The target is RelE, the toxin of a bacterial addiction module, and the binder is a nanobody. The site combines a strand near the target's N terminus with the neighbouring helical surface. All structures and changes in binding described here are computed, not measured.

Target sequence: MKYEIIITEPFGRKLKKLRKKYPNIKNDLSELLSDMESSGVSGVPIPGLYNKVFKIRAASSDMKRGKSGGYRVVCYADDKNCDIYLLTLYAKTKNENIPVRDIQAVLKELGLNIPDD

Starting nanobody: QVQLVESGGGSVQAGGSLRLSCAASGNSLSYYAVGWFRQAPGKEREGVAALISIFDDPYYADSVKGRFTVSLDNAKNTVYLQMNSLKPEDTALYYCAAVRDFRLGSSLAEERYDYWGQGTQVTVSA

In silico complex, binder last:
Amino acid sequence: MKYEIIITEPFGRKLKKLRKKYPNIKNDLSELLSDMESSGVSGVPIPGLYNKVFKIRAASSDMKRGKSGGYRVVCYADDKNCDIYLLTLYAKTKNENIPVRDIQAVLKELGLNIPDD
Amino acid sequence: QVQLVESGGGSVQAGGSLRLSCAASGNSLSYYAVGWFRQAPGKEREGVAALISIFDDPYYADSVKGRFTVSLDNAKNTVYLQMNSLKPEDTALYYCAAVRDFRLGSSLAEERYDYWGQGTQVTVSA
């Protein structure tokens, strides 16, 4: 099954910001994007978002401190249409979780619904 | 919402060069995918070149690879198509198009683009 990856404007804003500090981020994300296109999302569901929003890890070639860093990609999976929306992106430089309210704001900006089942 | 206006079309002899411009207003193109399309008389519109602005990642139709270059000037909010080594087969009405929330894998497919300019004519004589 093949999925289409949708690069959203909120995601693009984060990527543009991160690319100033991490110039190889495009290459670092390329394998993840290819895997999602061919196999769908294999990341961790974010609680409270009805198994529609996932967090996925990507290694960073620019971060010298090993695997404790890297990037986190947050995406919305529309399995009915085989679409994956990239919602936001951040560099993991310490133990932190993105607040659910921040993800909900991005979903609202994009007009994406979390189904009410 | 973005509005697009093309310019720079004209007539040129084969082997010559032209530079097309697409000035955008309303929003910054740095968060868009931008494409150039063309339609020759009696033919369907086809994708020529595209730029995924956030990746700085250009795509080209095989017929123009090595001859055409797409680029973005963020300060002027303007996309360019530099066309070198022009052939009579490049004669067409050229359109600029843009889309927010770009779909990967189909950058030259016209159905992916939401915003379109009016077109600028390019004529290449033998």

Residues are numbered sequentially along each chain, not by an antibody scheme. The nanobody's CDR3 runs along target residues E4 to E9, while CDR1 and CDR2 meet the stretch from E9 to K26. Every mutation is in the binder and is judged against the current lead, initially the starting nanobody.

## Step 1: position 31

The variant with Y to L at position 31 is predicted to associate about as readily as the current lead, which stays. In CDR1, tyrosine rests against target E9, G12, R13 and K16. Leucine covers only G12 and R13, apparently at little cost.

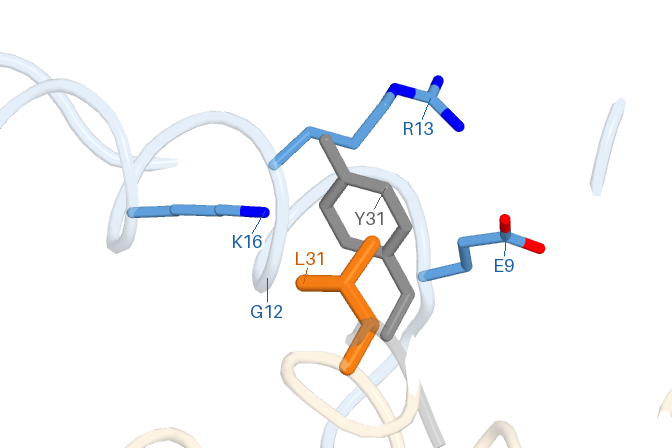
Y to L at position 31 near target E9, G12, R13 and K16, with the old side chain gray, the new one orange and target residues blue. In every panel, a dashed line is a polar contact in that particular model; a bond that most other predictions lack is treated as absent in the text.

## Step 2: positions 54 and 103

With I to V at position 54 and R to Y at position 103, the nanobody is expected to be an inferior binder, and both are dropped. I54 in CDR2 contacts target G12 and L15, and its backbone hydrogen-bonds to R19. R103 in CDR3 lies against target I6 and forms salt bridges with E4 and D83. The variant cannot be placed reliably, and either the shorter side chain or the lost charge could be responsible.

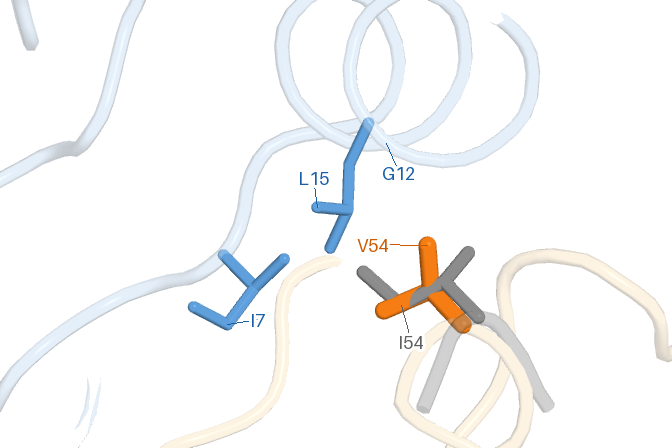
I to V at position 54, with target I7, G12 and L15.

## Step 3: positions 53 and 100

Carrying S to A at position 53 and R to K at position 100, the binder is predicted to outperform the current lead, and replaces it. Position 53 in CDR2 makes no stable target contact either way. In CDR3, lysine retains arginine's packing and salt bridge with target E9. The contacts neither explain the gain nor assign it to one mutation.

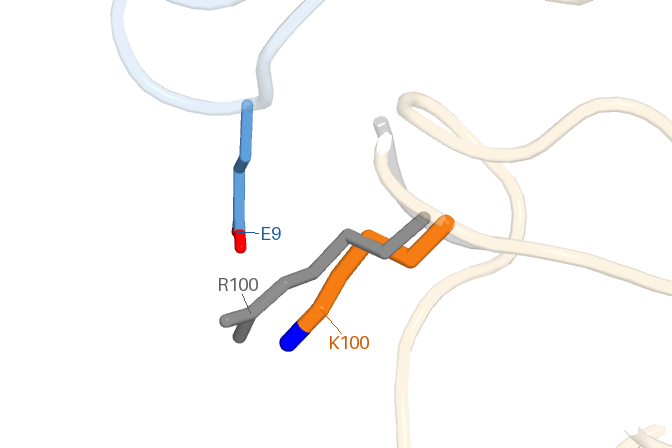
R to K at position 100, with target E9.

## Step 4: positions 31 and 103

Combining Y to V at position 31 with R to N at position 103 gives a variant predicted to associate far less readily, and it is discarded. No dependable bound structure emerges. Valine offers the target helix less surface, and asparagine has no charge for target E4 and D83, so both may contribute.

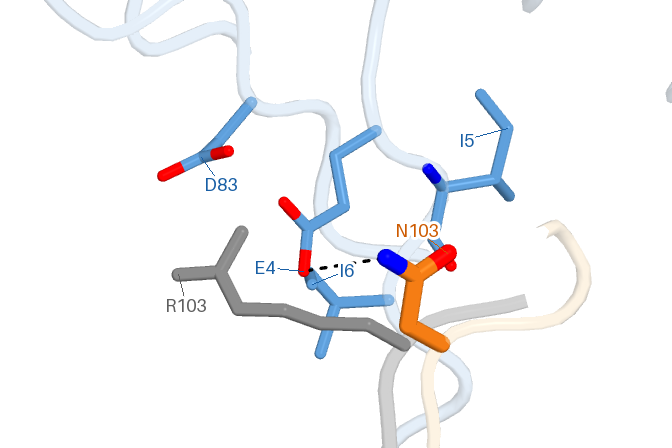
R to N at position 103, with target E4, I5, I6 and D83.

## Step 5: position 30

With S to K at position 30, the nanobody is modelled as a poorer binder, and serine stays. This CDR1 serine only grazes target K16, whereas lysine forms a salt bridge with E9. However, binder Y31 loses target K16, R103 loses its bridge to E4, and L104 loses I7. The new ion pair seems to come at the expense of the wider fit.

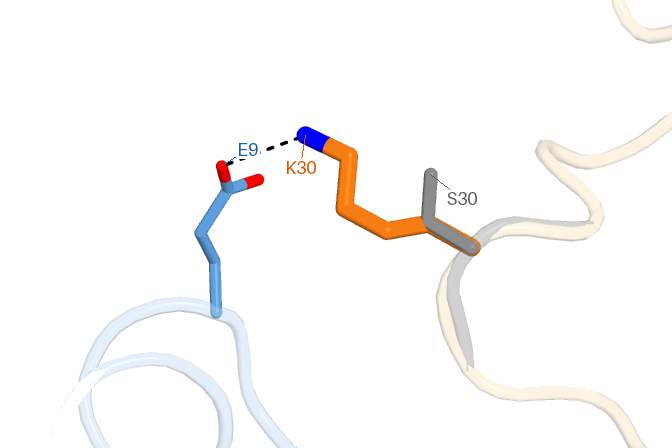
S to K at position 30 near target E9, with the old binder overlaid on the new pose.

## Step 6: position 107

The binder carrying S to V at position 107 is predicted to outperform the current lead by a wide margin, and takes its place. Neither side chain at this CDR3 position touches the target consistently, so contacts do not explain the gain. A branched, hydrophobic residue might stabilise the loop's bound shape.

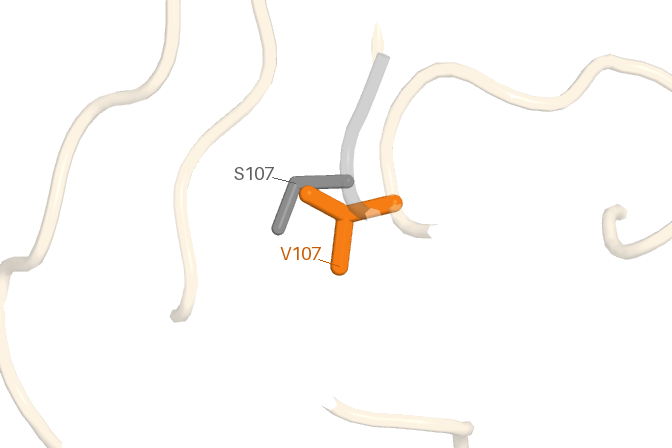
S to V at position 107, with no target residue close enough to draw.

## Step 7: position 33

The variant with A to L at position 33 is predicted to associate more readily and becomes the current lead. This CDR1 position makes no persistent target contact before or after. Leucine may improve packing beneath the binding loops, though that is conjecture.

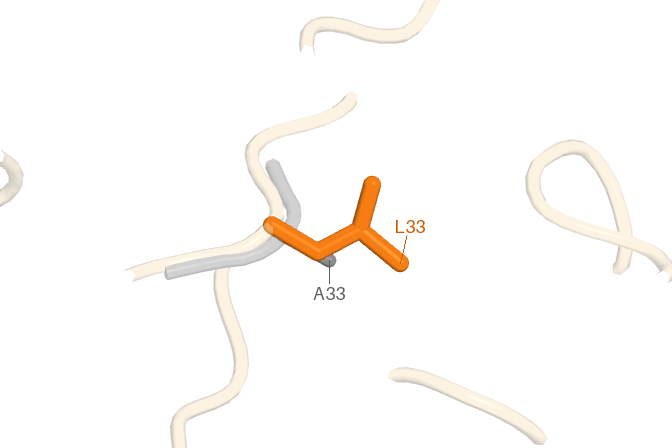
A to L at position 33, with no target residue close enough to draw.

## Step 8: position 31

With Y to R at position 31, the nanobody is expected to be a much poorer binder, and tyrosine is kept. Arginine still lies against target E9, G12 and R13 and adds a salt bridge to E9, while binder S30 gains a hydrogen bond to K16. But arginine also brings positive charge close to target K16, and this repulsion plausibly outweighs the additions.

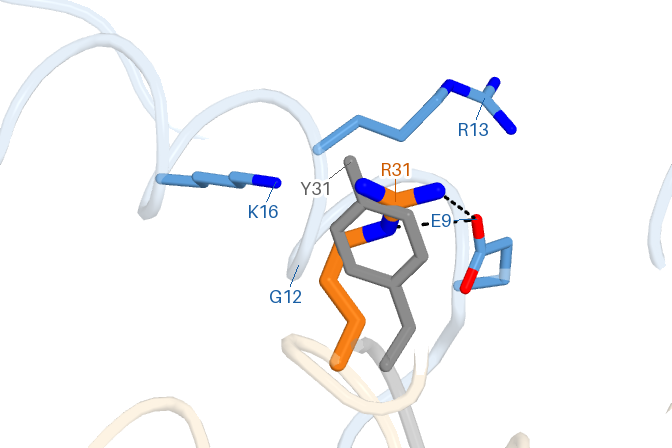
Y to R at position 31, with target E9, G12, R13 and K16.

## Step 9: positions 31 and 55

Carrying Y to L at position 31 and F to P at position 55, the binder is predicted to fall far short of the current lead, which stands. In the lead, F55 in CDR2 nestles against target L15 and K26; the variant has no convincing placement. Since L31 alone was tolerated earlier, suspicion falls on proline, which removes the aromatic ring and constrains the backbone.

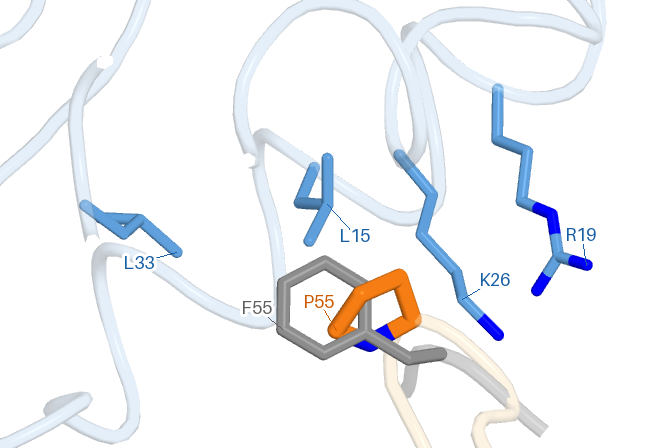
F to P at position 55, with target L15, R19, K26 and L33.

## Step 10: position 112

The variant with R to E at position 112 is predicted to associate far less readily and is set aside. R112 in CDR3 forms a salt bridge with target E4, whereas glutamate finds no lasting partner. Binder R103 also loses E4, and a new hydrogen bond from S30 to target K16 does not compensate. This acidic part of the target appears to need positive charge opposite it.

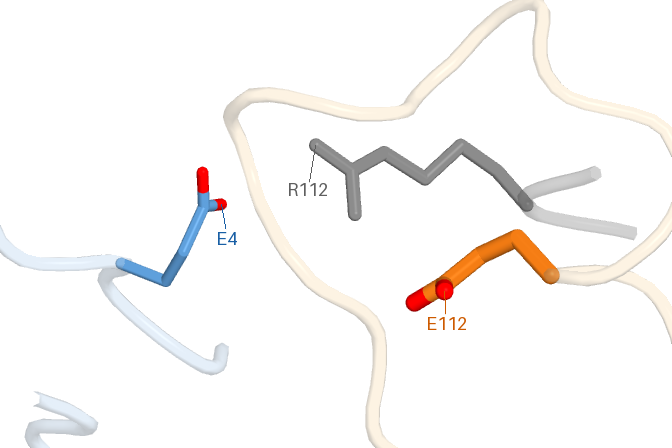
R to E at position 112, with target E4.

## Step 11: position 31

With Y to L at position 31, now in the updated lead, the nanobody is modelled as a roughly equivalent binder, so the lead is unchanged. Leucine keeps target G12, R13 and K16 but not E9. Binder K100 also stops packing against E9, while S30 gains a hydrogen bond to K16. An aromatic ring seems dispensable here.

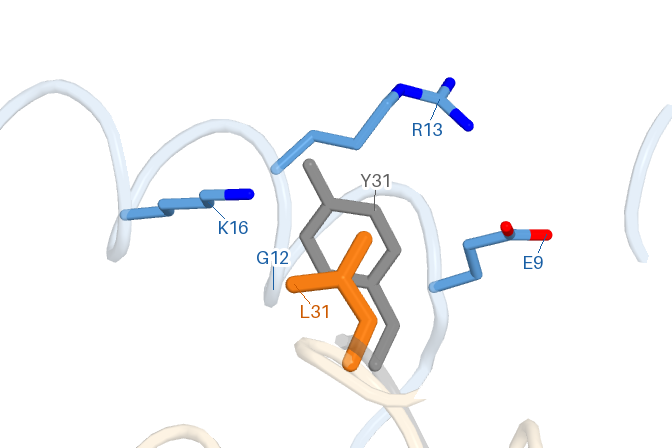
Y to L at position 31, with target E9, G12, R13 and K16.

## Step 12: position 31

The binder carrying Y to N at position 31 is predicted to underperform the current lead badly and is not retained. Asparagine only brushes the target residues that tyrosine covers. Binder S30 now packs and hydrogen-bonds with target K16, but K100 and D101 lose their packing against E9 and T8, respectively. Position 31 probably needs a sizeable hydrophobic surface, as target G12 has no side chain and leaves space to fill.

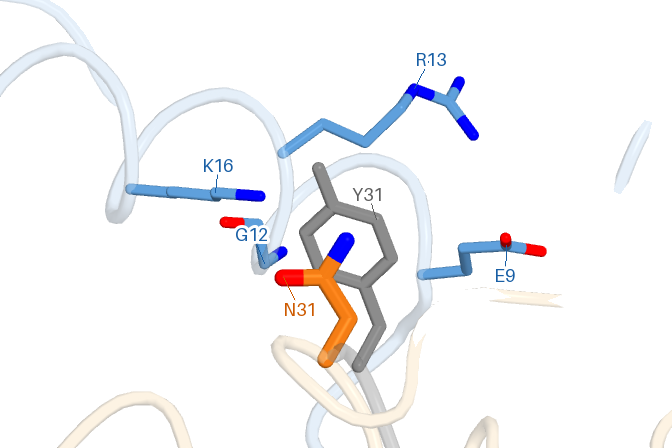
Y to N at position 31, with target E9, G12, R13 and K16.

## Step 13: position 101

The variant with D to N at position 101 is predicted to associate about as readily as the current lead, and aspartate stays. Asparagine gives up this CDR3 position's packing against target T8 but preserves the hydrogen bond to the E9 backbone. That bond may matter more than the charge.

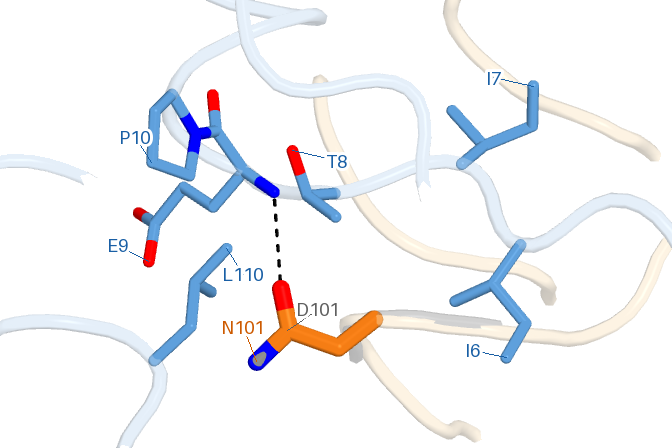
D to N at position 101, with target residues I6 to P10 and L110.

## Step 14: positions 57 and 112

With D to P at position 57 and R to G at position 112, the nanobody is expected to be a far weaker binder, and neither is kept. D57 in CDR2 loses its salt bridge to target K26, and both R112 and R103 lose theirs to E4. New contacts from binder S30 to target K16 and from F55 to I7 do not make up the difference. The mutations' separate costs are unresolved.

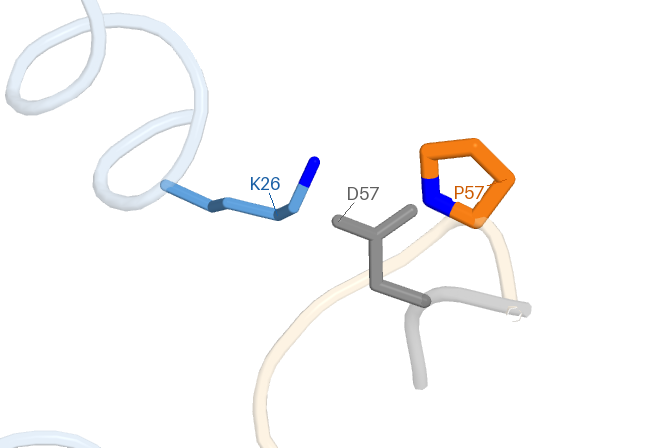
D to P at position 57, with target K26.

## Step 15: positions 55 and 100

Carrying F to E at position 55 and K to R at position 100, the binder is predicted to perform far below the current lead, which is retained. Its position on the target is uncertain. R100 paired with target E9 in the starting design, so the likelier cause is replacing the ring beside hydrophobic target L15 with a charge, although this is not isolated.

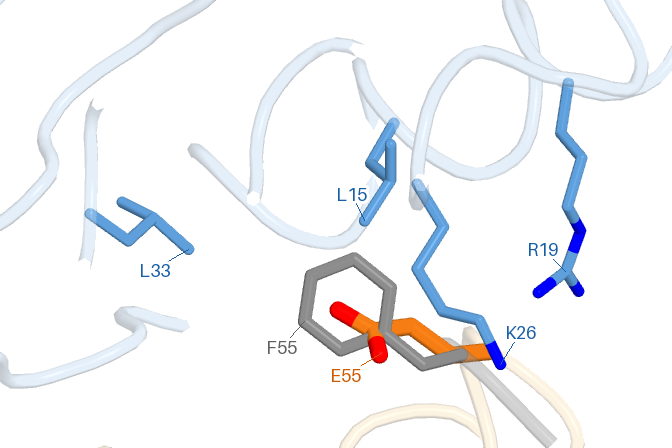
F to E at position 55, with target L15, R19, K26 and L33.

## Step 16: positions 31 and 101

Combining Y to L at position 31 with D to N at position 101 gives a variant predicted to associate about as readily, leaving the lead in place. L31 contacts target G12, R13 and K16, N101 holds the E9 backbone, and S30 gains a hydrogen bond to K16. Losing L31's packing with E9 and N101's with T8 appears tolerable together, as it does separately.

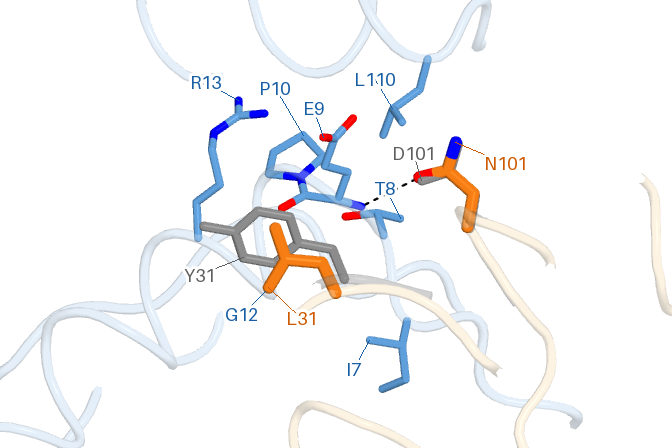
Y to L at position 31 and D to N at position 101, with target residues including T8, E9, G12 and R13.

## Step 17: positions 102 and 104

With F to W at position 102 and L to I at position 104, the nanobody is modelled as a greatly inferior binder, and both are dropped. In the lead, F102 and L104 form backbone-to-backbone hydrogen bonds with target I7 and I5, respectively. Both pack against I7, and L104 also against I5. The variant yields no reliable complex, so a larger ring or altered branching may disrupt this strand pairing.

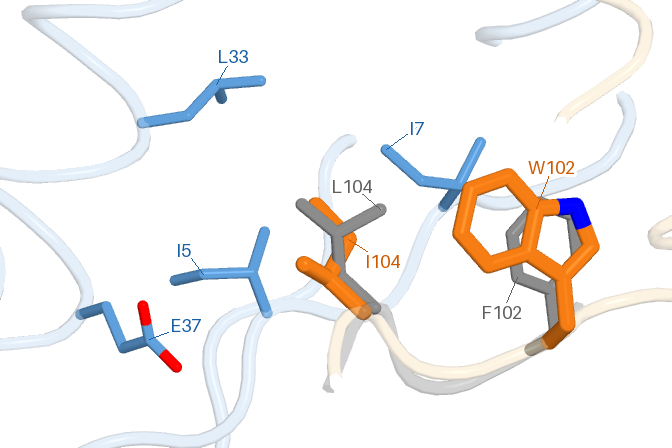
F to W at position 102 and L to I at position 104, with target I5, I7, L33 and E37.

## Final design and target preferences

The best design is the lead from step 7, carrying L33, A53, K100 and V107. It has a confidently modelled interface and is predicted to bind far better than the starting nanobody.

Final sequence: QVQLVESGGGSVQAGGSLRLSCAASGNSLSYYLVGWFRQAPGKEREGVAALIAIFDDPYYADSVKGRFTVSLDNAKNTVYLQMNSLKPEDTALYYCAAVKDFRLGSVLAEERYDYWGQGTQVTVSA

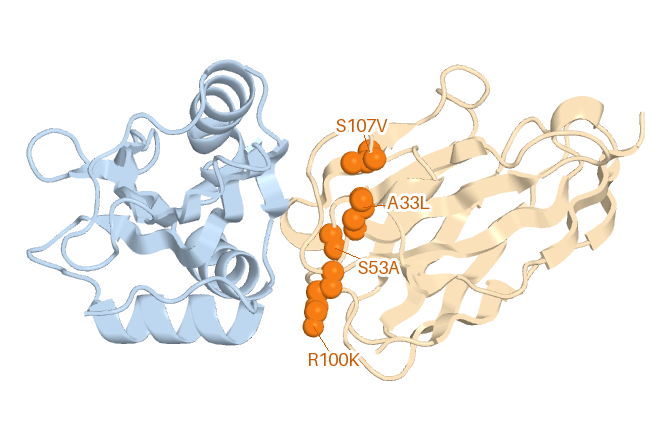
The final complex, with the target pale blue, the binder pale orange and side chains that differ from the start as orange spheres.

The predictions favor a CDR3 that pairs with target I5 and I7 through F102 and L104, flanked by positive charges: R103 for target E4 and D83, R112 for E4, and K100 for E9. Binder position 101 accepts aspartate or asparagine as a partner for the E9 backbone. Position 31 favors tyrosine or leucine over target G12 and R13. In CDR2, I54 and F55 supply hydrophobic cover for target L15, and D57 pairs with K26, although these were changed only alongside other positions. Valine at 107 and leucine at 33 improve predicted binding without steady target contact.

The predictions disfavor arginine or asparagine at 31, lysine at 30 and charge reversal at 112. An added salt bridge is best avoided if it disturbs existing packing or places positive charge beside target K16.